# Fitting a nanobody to a Chitinophagaceae sorting domain

The surface this nanobody covers is a set of strands and neighboring loops, where hydrophobic side chains lie alongside charged ones. It belongs to a secretion system C-terminal sorting domain-containing protein from Chitinophagaceae.

Target sequence: MRQKLNRILQIDQTGSGGNDGTPKVPNPEIMIPKVVVRPNPFFTSITLDVTCAQGKHVIVRMFDEDDKIVKMFSWFLVKGINITNISEVEFLPSGVYSLDIVDLEGDVLYSTHISKG

Starting nanobody: QVQLQESGGGLVQPGSSLRLSCAASGFTFSKFDMAWVRQAPGKGPEWVSSIVGSGDSSWYATSVKGRFSISRDNPSKTLYLQMNSLRPEDSAVYYCARWITRKNYNQRSYRGQGTQVTVSS

Backbone model:
Amino acid sequence: MRQKLNRILQIDQTGSGGNDGTPKVPNPEIMIPKVVVRPNPFFTSITLDVTCAQGKHVIVRMFDEDDKIVKMFSWFLVKGINITNISEVEFLPSGVYSLDIVDLEGDVLYSTHISKG
Amino acid sequence: QVQLQESGGGLVQPGSSLRLSCAASGFTFSKFDMAWVRQAPGKGPEWVSSIVGSGDSSWYATSVKGRFSISRDNPSKTLYLQMNSLRPEDSAVYYCARWITRKNYNQRSYRGQGTQVTVSS
């Protein structure tokens, strides 16, 4: 079942520093209308299938149950369909993991849970 | 309130090394993952490296892996980027960033004003 991607709540950006005047994060559904993470449960690899409305650098992060990052990499999405694999996951403990896709400001564009079998 | 101040940039020749620093204040430094992001003129921003709050794990963009090393000193609330074997394509403004983690999705990311690194012969 496809995870609903049309609502990623963003906190209003406030504070001092280099982000003054930074535009609000665009509606993630418009930027990334489709994300498929498979298989679930995963064993030896995870496939990310992402459709993106325009070219964009993103960061993929994967967290264990203690919110520790276990995988992290950059990915340049082209307009249209983008597919990549997360490998070297077979030795991860069984359990529930979180996976998100963030922009380079660190704002969340997509988030889901996946299970290691 | 949250403040991040980068320093250590400069004009260097290819093959040189530089060490960037980022002084942090206004938050509990050790509880936040930190990142370096860079942006060259006319290009979009590019992630360089990240490090977890404890300092125990770090990750690198493929373009810098093996040449750059991220570290942090939690007592002094300082993030570092050691840049070795610098190339002209590393020329950019480098920003220190505090990242949203799963524990703090209701907070925002921050970055500093940046420090310029220029690598030219």

Numbering is sequential along each chain and follows no antibody scheme. All structures and outcomes here are predictions from a modeled interface, not measurements.

Initially, binder W47, S50, W59 and W99 gather around target M72, while binder R102 and R111 form salt bridges with target D67 and E105, respectively. Each mutant is made from the template, meaning the best design so far, and compared with it.

## CDR3 and CDR1

What happens with W to L at position 99 and K to R at position 103, both in CDR3? The mutant ranks worse. In the template, W99 lies against target I59, R61, M72 and G106, and K103 against target D67. Leucine may be unable to span that surface, but the mutant cannot be placed reliably, and either replacement could be responsible.

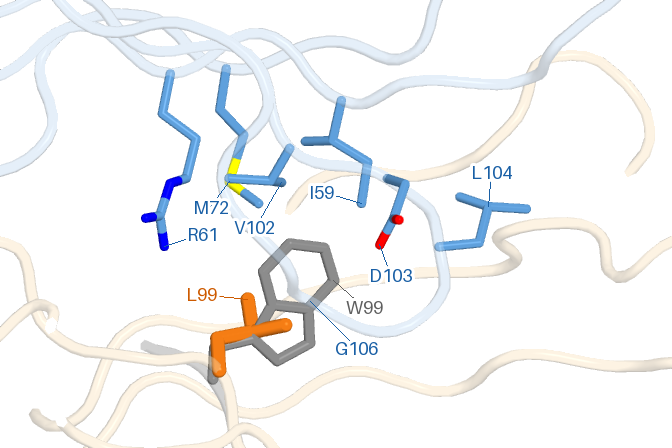
W to L at position 99 near target I59, R61 and M72, with the old side chain gray, the new orange and target residues blue. Each close-up shows one of several predicted models, with close polar atoms joined by dashes; a bond that most other predictions lack is treated as absent in the text.

How about F to Y at position 32, in CDR1, with S to T at position 109, in CDR3? This is a better predicted binder and becomes the template. Neither ring at 32 holds a steady contact. The binder shifts, position 109 trades a hydrogen bond to the backbone of target E105 for glancing contact, and binder R111 loses its salt bridge. These contacts do not explain the gain.

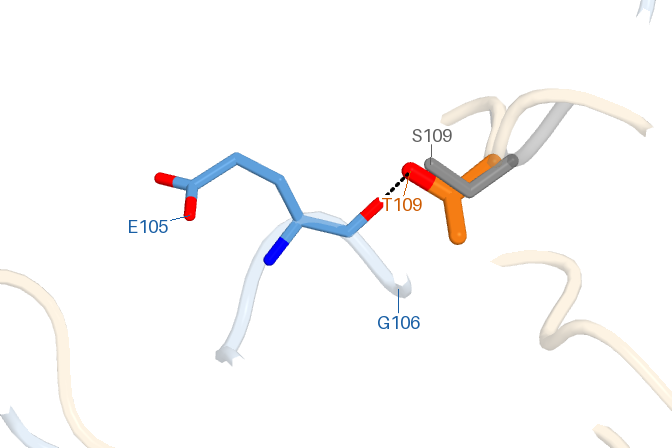
S to T at position 109 near target E105 and G106, with the old binder laid onto the new pose.

Now what of D to R at position 33, in CDR1, and T to R at position 109? The pair is expected to hurt greatly. Binder D33 only grazes target I69, and T109 target E105 and G106, yet the mutant has no dependable pose. Two long, positive side chains may be hard to accommodate here.

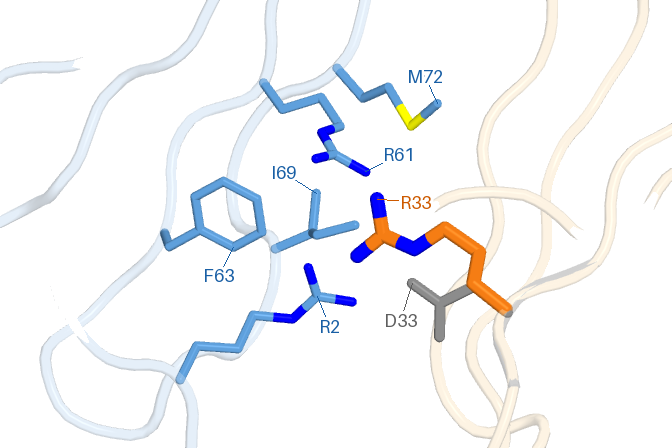
D to R at position 33, laid onto the earlier pose, near target R61, I69 and M72.

What follows from R to D at position 102 and K to F at position 103? The mutant ranks far worse. Template R102 rests on target F63 and pairs with target D67, whereas K103 now has no lasting contact. Aspartate would plausibly repel D67, though there is no trustworthy pose to inspect.

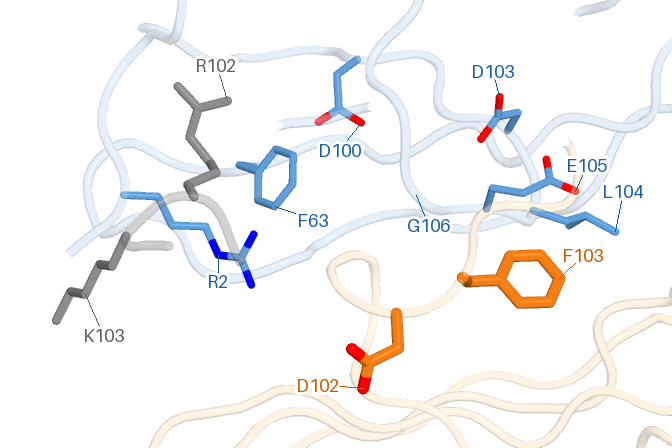
R to D at position 102 and K to F at position 103, laid onto the earlier pose, near target F63 and D100.

Does N to R at position 106, in CDR3, make a difference? It ranks about the same, so the template stays. Asparagine brushes target G21 and P23, and after a shift arginine brushes target K24. Neither appears to contribute much.

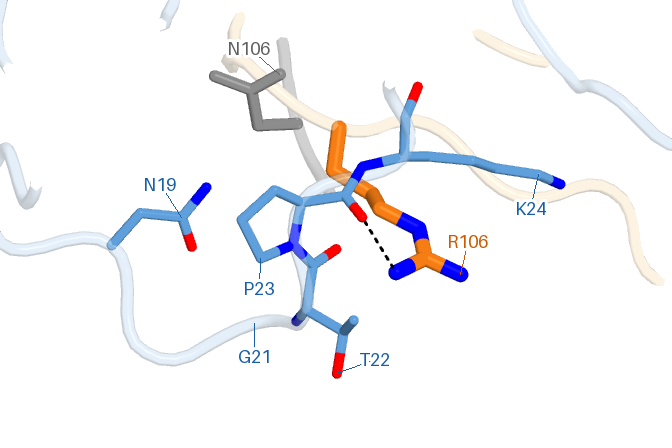
N to R at position 106 near target G21, P23 and K24.

## CDR2 and its neighboring loops

What does W to L at position 59, in CDR2, do alone? It is predicted to destabilize the complex greatly. Tryptophan covers target I69 and M72, and with leucine no convincing arrangement emerges. Both residues are hydrophobic, so the broad ring probably matters.

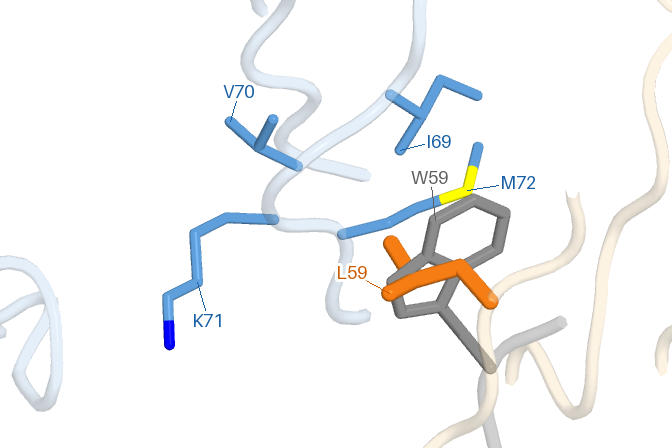
W to L at position 59 near target I69 and M72.

And R to Y at position 102 with Y to F at position 105? This mutant is inferior by the score. Position 102 gives up target F63 and D67 and merely skims target R7 and R61, while the ring at 105 moves from target V108 to I8. In the shifted pose, binder K103 takes over F63 and the salt bridge and hydrogen-bonds to target S98, apparently without compensating fully.

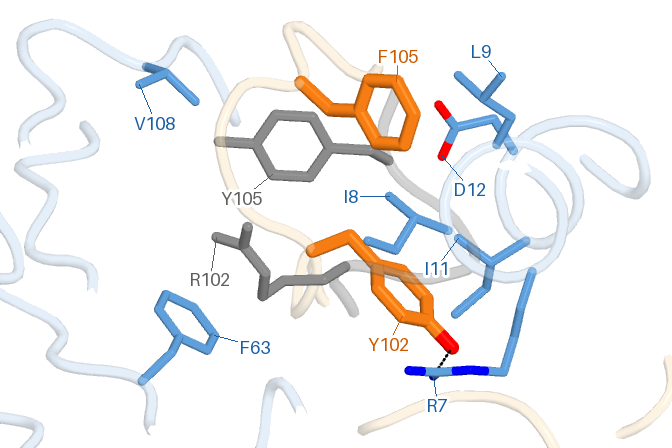
R to Y at position 102 and Y to F at position 105 near target R7, I8, F63 and V108.

Where does Y to E at position 105 lead? It is expected to help, and it is carried forward. Tyrosine's packing against target V108 dwindles to a light touch, but the binder resettles. Framework P45 gains a backbone hydrogen bond to target H57, and framework E46 meets target F76. Binder R102 leaves target F63 and gains a backbone hydrogen bond to target R61. The benefit may come from this repositioning.

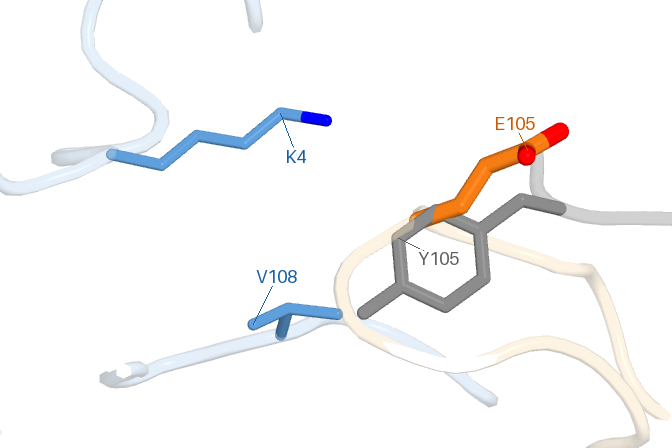
Y to E at position 105 near target K4 and V108, with the old binder laid onto the new pose.

What if we combine V to D at position 52, W to M at position 99 and Q to G at position 107? The result is a poorer predicted binder. Position 52, in CDR2, has no steady partner either way. Position 99 switches from target L104 to M72, and 107 loses its backbone hydrogen bond with target G106. Glycine might loosen CDR3, but contacts also change elsewhere as the pose moves.

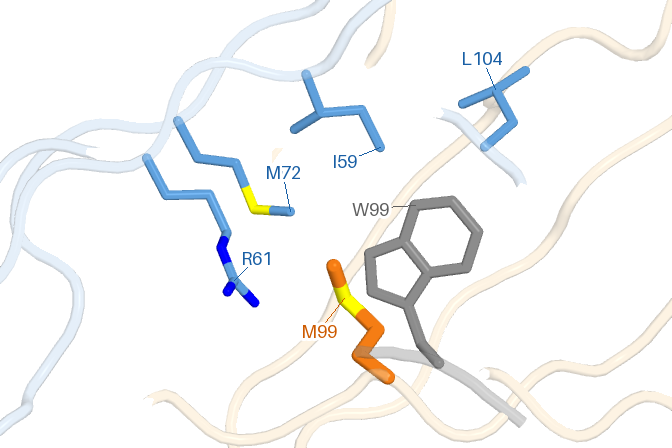
W to M at position 99 near target M72 and L104.

How does D to L at position 33 fare with V to D at position 52 and W to M at position 99? The mutant ranks better and becomes the template. Where D33 grazes target I69, L33 nestles against both I69 and M72, and M99 again reaches M72. With the shift, binder R102 regains target F63 and hydrogen-bonds to target S98, although binder E46 leaves target F76. Leucine suits this hydrophobic patch, but this mutant also differs from the previous one in keeping Q107, so leucine cannot take sole credit.

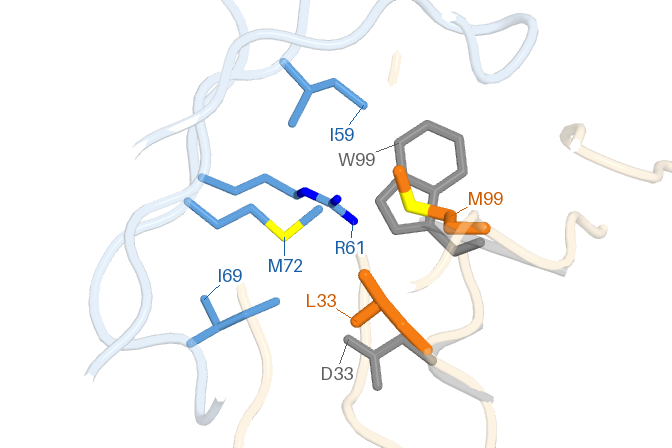
W to M at position 99 and D to L at position 33 near target I69 and M72, with the old binder laid onto the new pose.

What comes of R to Y at position 102 with Q to H at position 107? Together they are predicted to destabilize the complex. Tyrosine lies against target D67 but cannot form a salt bridge, and the bond to target S98 disappears. Binder H107 finds target V108, while M99 and I100 slip off target M72 and G106, respectively.

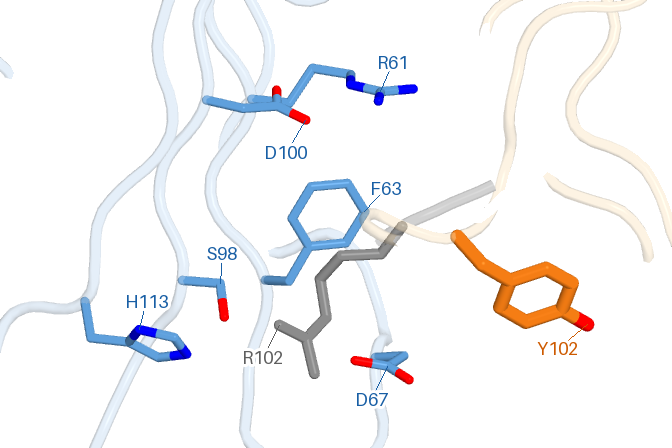
R to Y at position 102 near target F63, D67 and S98.

How does another ring behave, with W to H at position 59? It ranks far worse. Histidine still contacts target I69 and M72, but binder M99 loses M72. The smaller, more polar ring may support this cluster less well, even with the same partners.

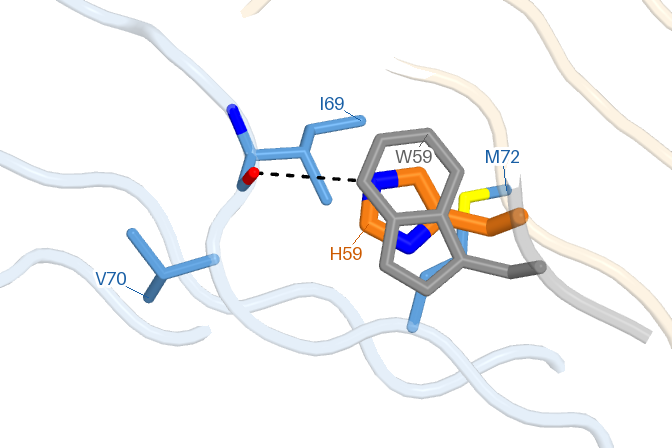
W to H at position 59 near target I69, V70 and M72.

And a flexible side chain, with W to M at position 59? This is a far poorer predicted binder. Tryptophan's packing on target I69 and M72 gives way to an uncertain pose. Taken together, leucine, histidine and methionine suggest that the site favors a large, flat, nonpolar face.

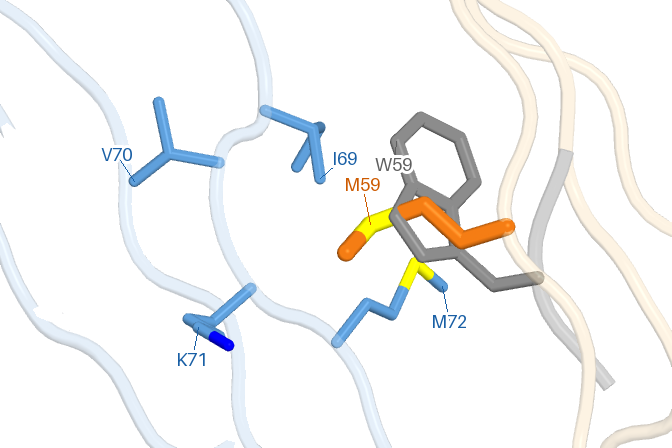
W to M at position 59 near target I69, K71 and M72.

## Along CDR3 and beside it

What should we expect from R to E at position 102 and N to R at position 106? The mutant is far inferior by the score. Glutamate keeps none of arginine's contacts with target F63, D67 and S98, and binder M99 leaves target M72. Position 106 is unengaged either way, and arginine there is neutral on an earlier template, which points toward the charge reversal at 102.

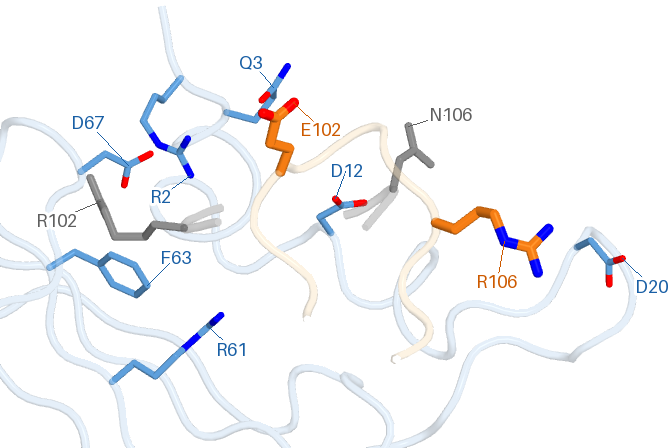
N to R at position 106 and R to E at position 102 near target D20, F63 and D67.

What about R to K at position 102, E to D at position 105 and R to L at position 108? They are expected to hurt substantially. Lysine keeps the charge but scarcely reaches target D67. Position 105 remains free, and 108 loses faint contacts with target R7, Q10 and E105. As the pose moves, binder T109 loses hydrogen bonds to target E105 and G106, so several causes are possible.

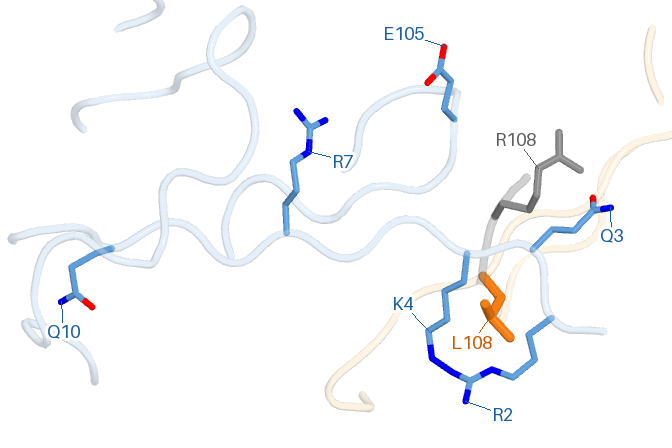
R to L at position 108 near target R7, Q10 and E105.

Does E to H at position 105 change the picture? The ranking is essentially unchanged, and the template keeps glutamate. That glutamate has no steady partner, and histidine only brushes target R7 and D20. A negative charge therefore seems unnecessary here.

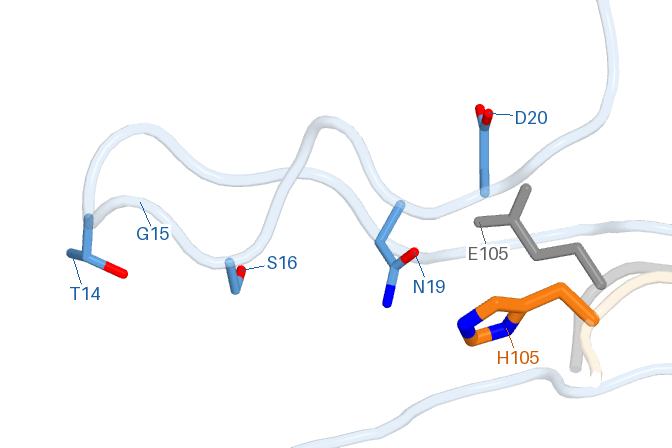
E to H at position 105 near target N19 and D20.

How do L to I at position 33, R to L at position 102 and E to D at position 105 work out? The mutant ranks far worse. Binder I33 keeps target I69 but misses M72, and D105 has no steady contact. Binder L102 retains target F63 without the salt bridge or hydrogen bond, suggesting that a hydrophobic side chain does only part of arginine's job.

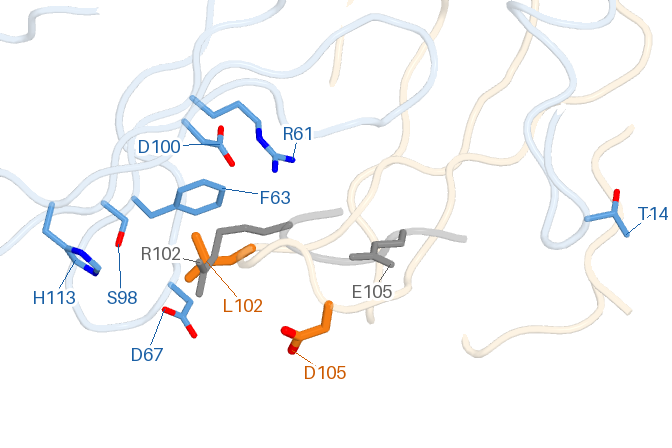
R to L at position 102 and E to D at position 105 near target F63, D67 and S98.

What is the effect of N to S at position 106? It gives a poorer predicted binder. The pose shifts, but neither residue holds a steady contact with the target, leaving the decline unexplained.

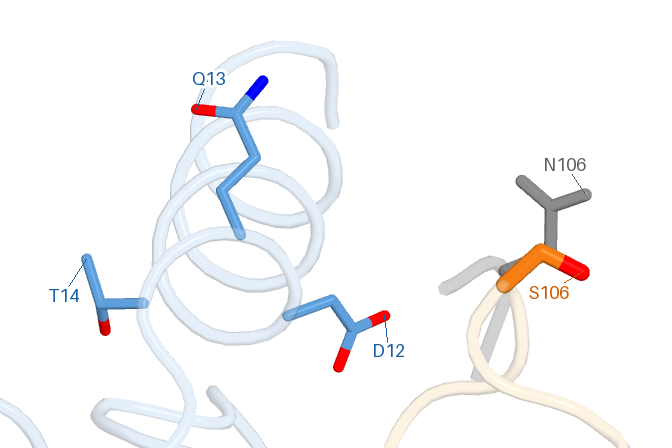
N to S at position 106 near target D12, Q13 and T14.

And T to L at position 101 with R to H at position 102? The pair is predicted to destabilize the complex severely. Position 101 moves its light touch from target R61 to F63. Histidine hydrogen-bonds to target D67 but lacks arginine's salt bridge and its contacts with target F63 and S98, perhaps because it is shorter and mostly uncharged. Binder L33 and I100 also lose target M72 and G106, respectively.

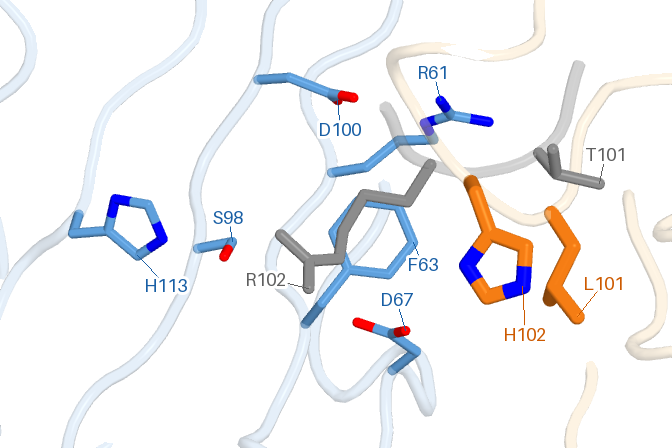
R to H at position 102 and T to L at position 101 near target R61, F63 and D67.

## The whole interface

The best design carries F to Y at position 32, D to L at position 33, V to D at position 52, W to M at position 99, Y to E at position 105 and S to T at position 109. It ranks far better than the start, and its interface is predicted with confidence.

Final nanobody: QVQLQESGGGLVQPGSSLRLSCAASGFTFSKYLMAWVRQAPGKGPEWVSSIDGSGDSSWYATSVKGRFSISRDNPSKTLYLQMNSLRPEDSAVYYCARMITRKNENQRTYRGQGTQVTVSS

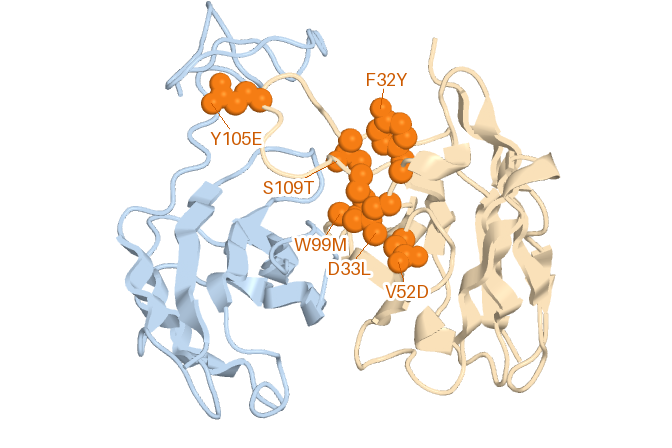
The final complex, with the target pale blue, the binder pale orange and side chains that differ from the start as orange spheres.

What does this target want from a binder? The predictions favor hydrophobic cover over target I69 and M72, supplied by binder L33, W47, W59 and M99, with S50 alongside. Tryptophan at 59 has the clearest support, since each replacement tried there ranks far worse on its own. L33 and M99 are supported only in combination, and W47 is untested.

The predictions also favor arginine at binder position 102, which can lie along target F63, pair with D67 and hydrogen-bond to S98 at once. Every mutant lacking it ranks worse, though each carries another replacement too. Hydrogen bonds involving backbone complete the modeled interface: binder P45 to target H57, binder I100 to target R61, and binder T109 to the target loop from L104 to G106. At binder position 105, glutamate is preferred to tyrosine, and histidine does about as well as glutamate.

By these predictions, the changes to avoid are shrinking binder position 59, giving up arginine at 102, putting arginines at both 33 and 109, and placing serine at 106.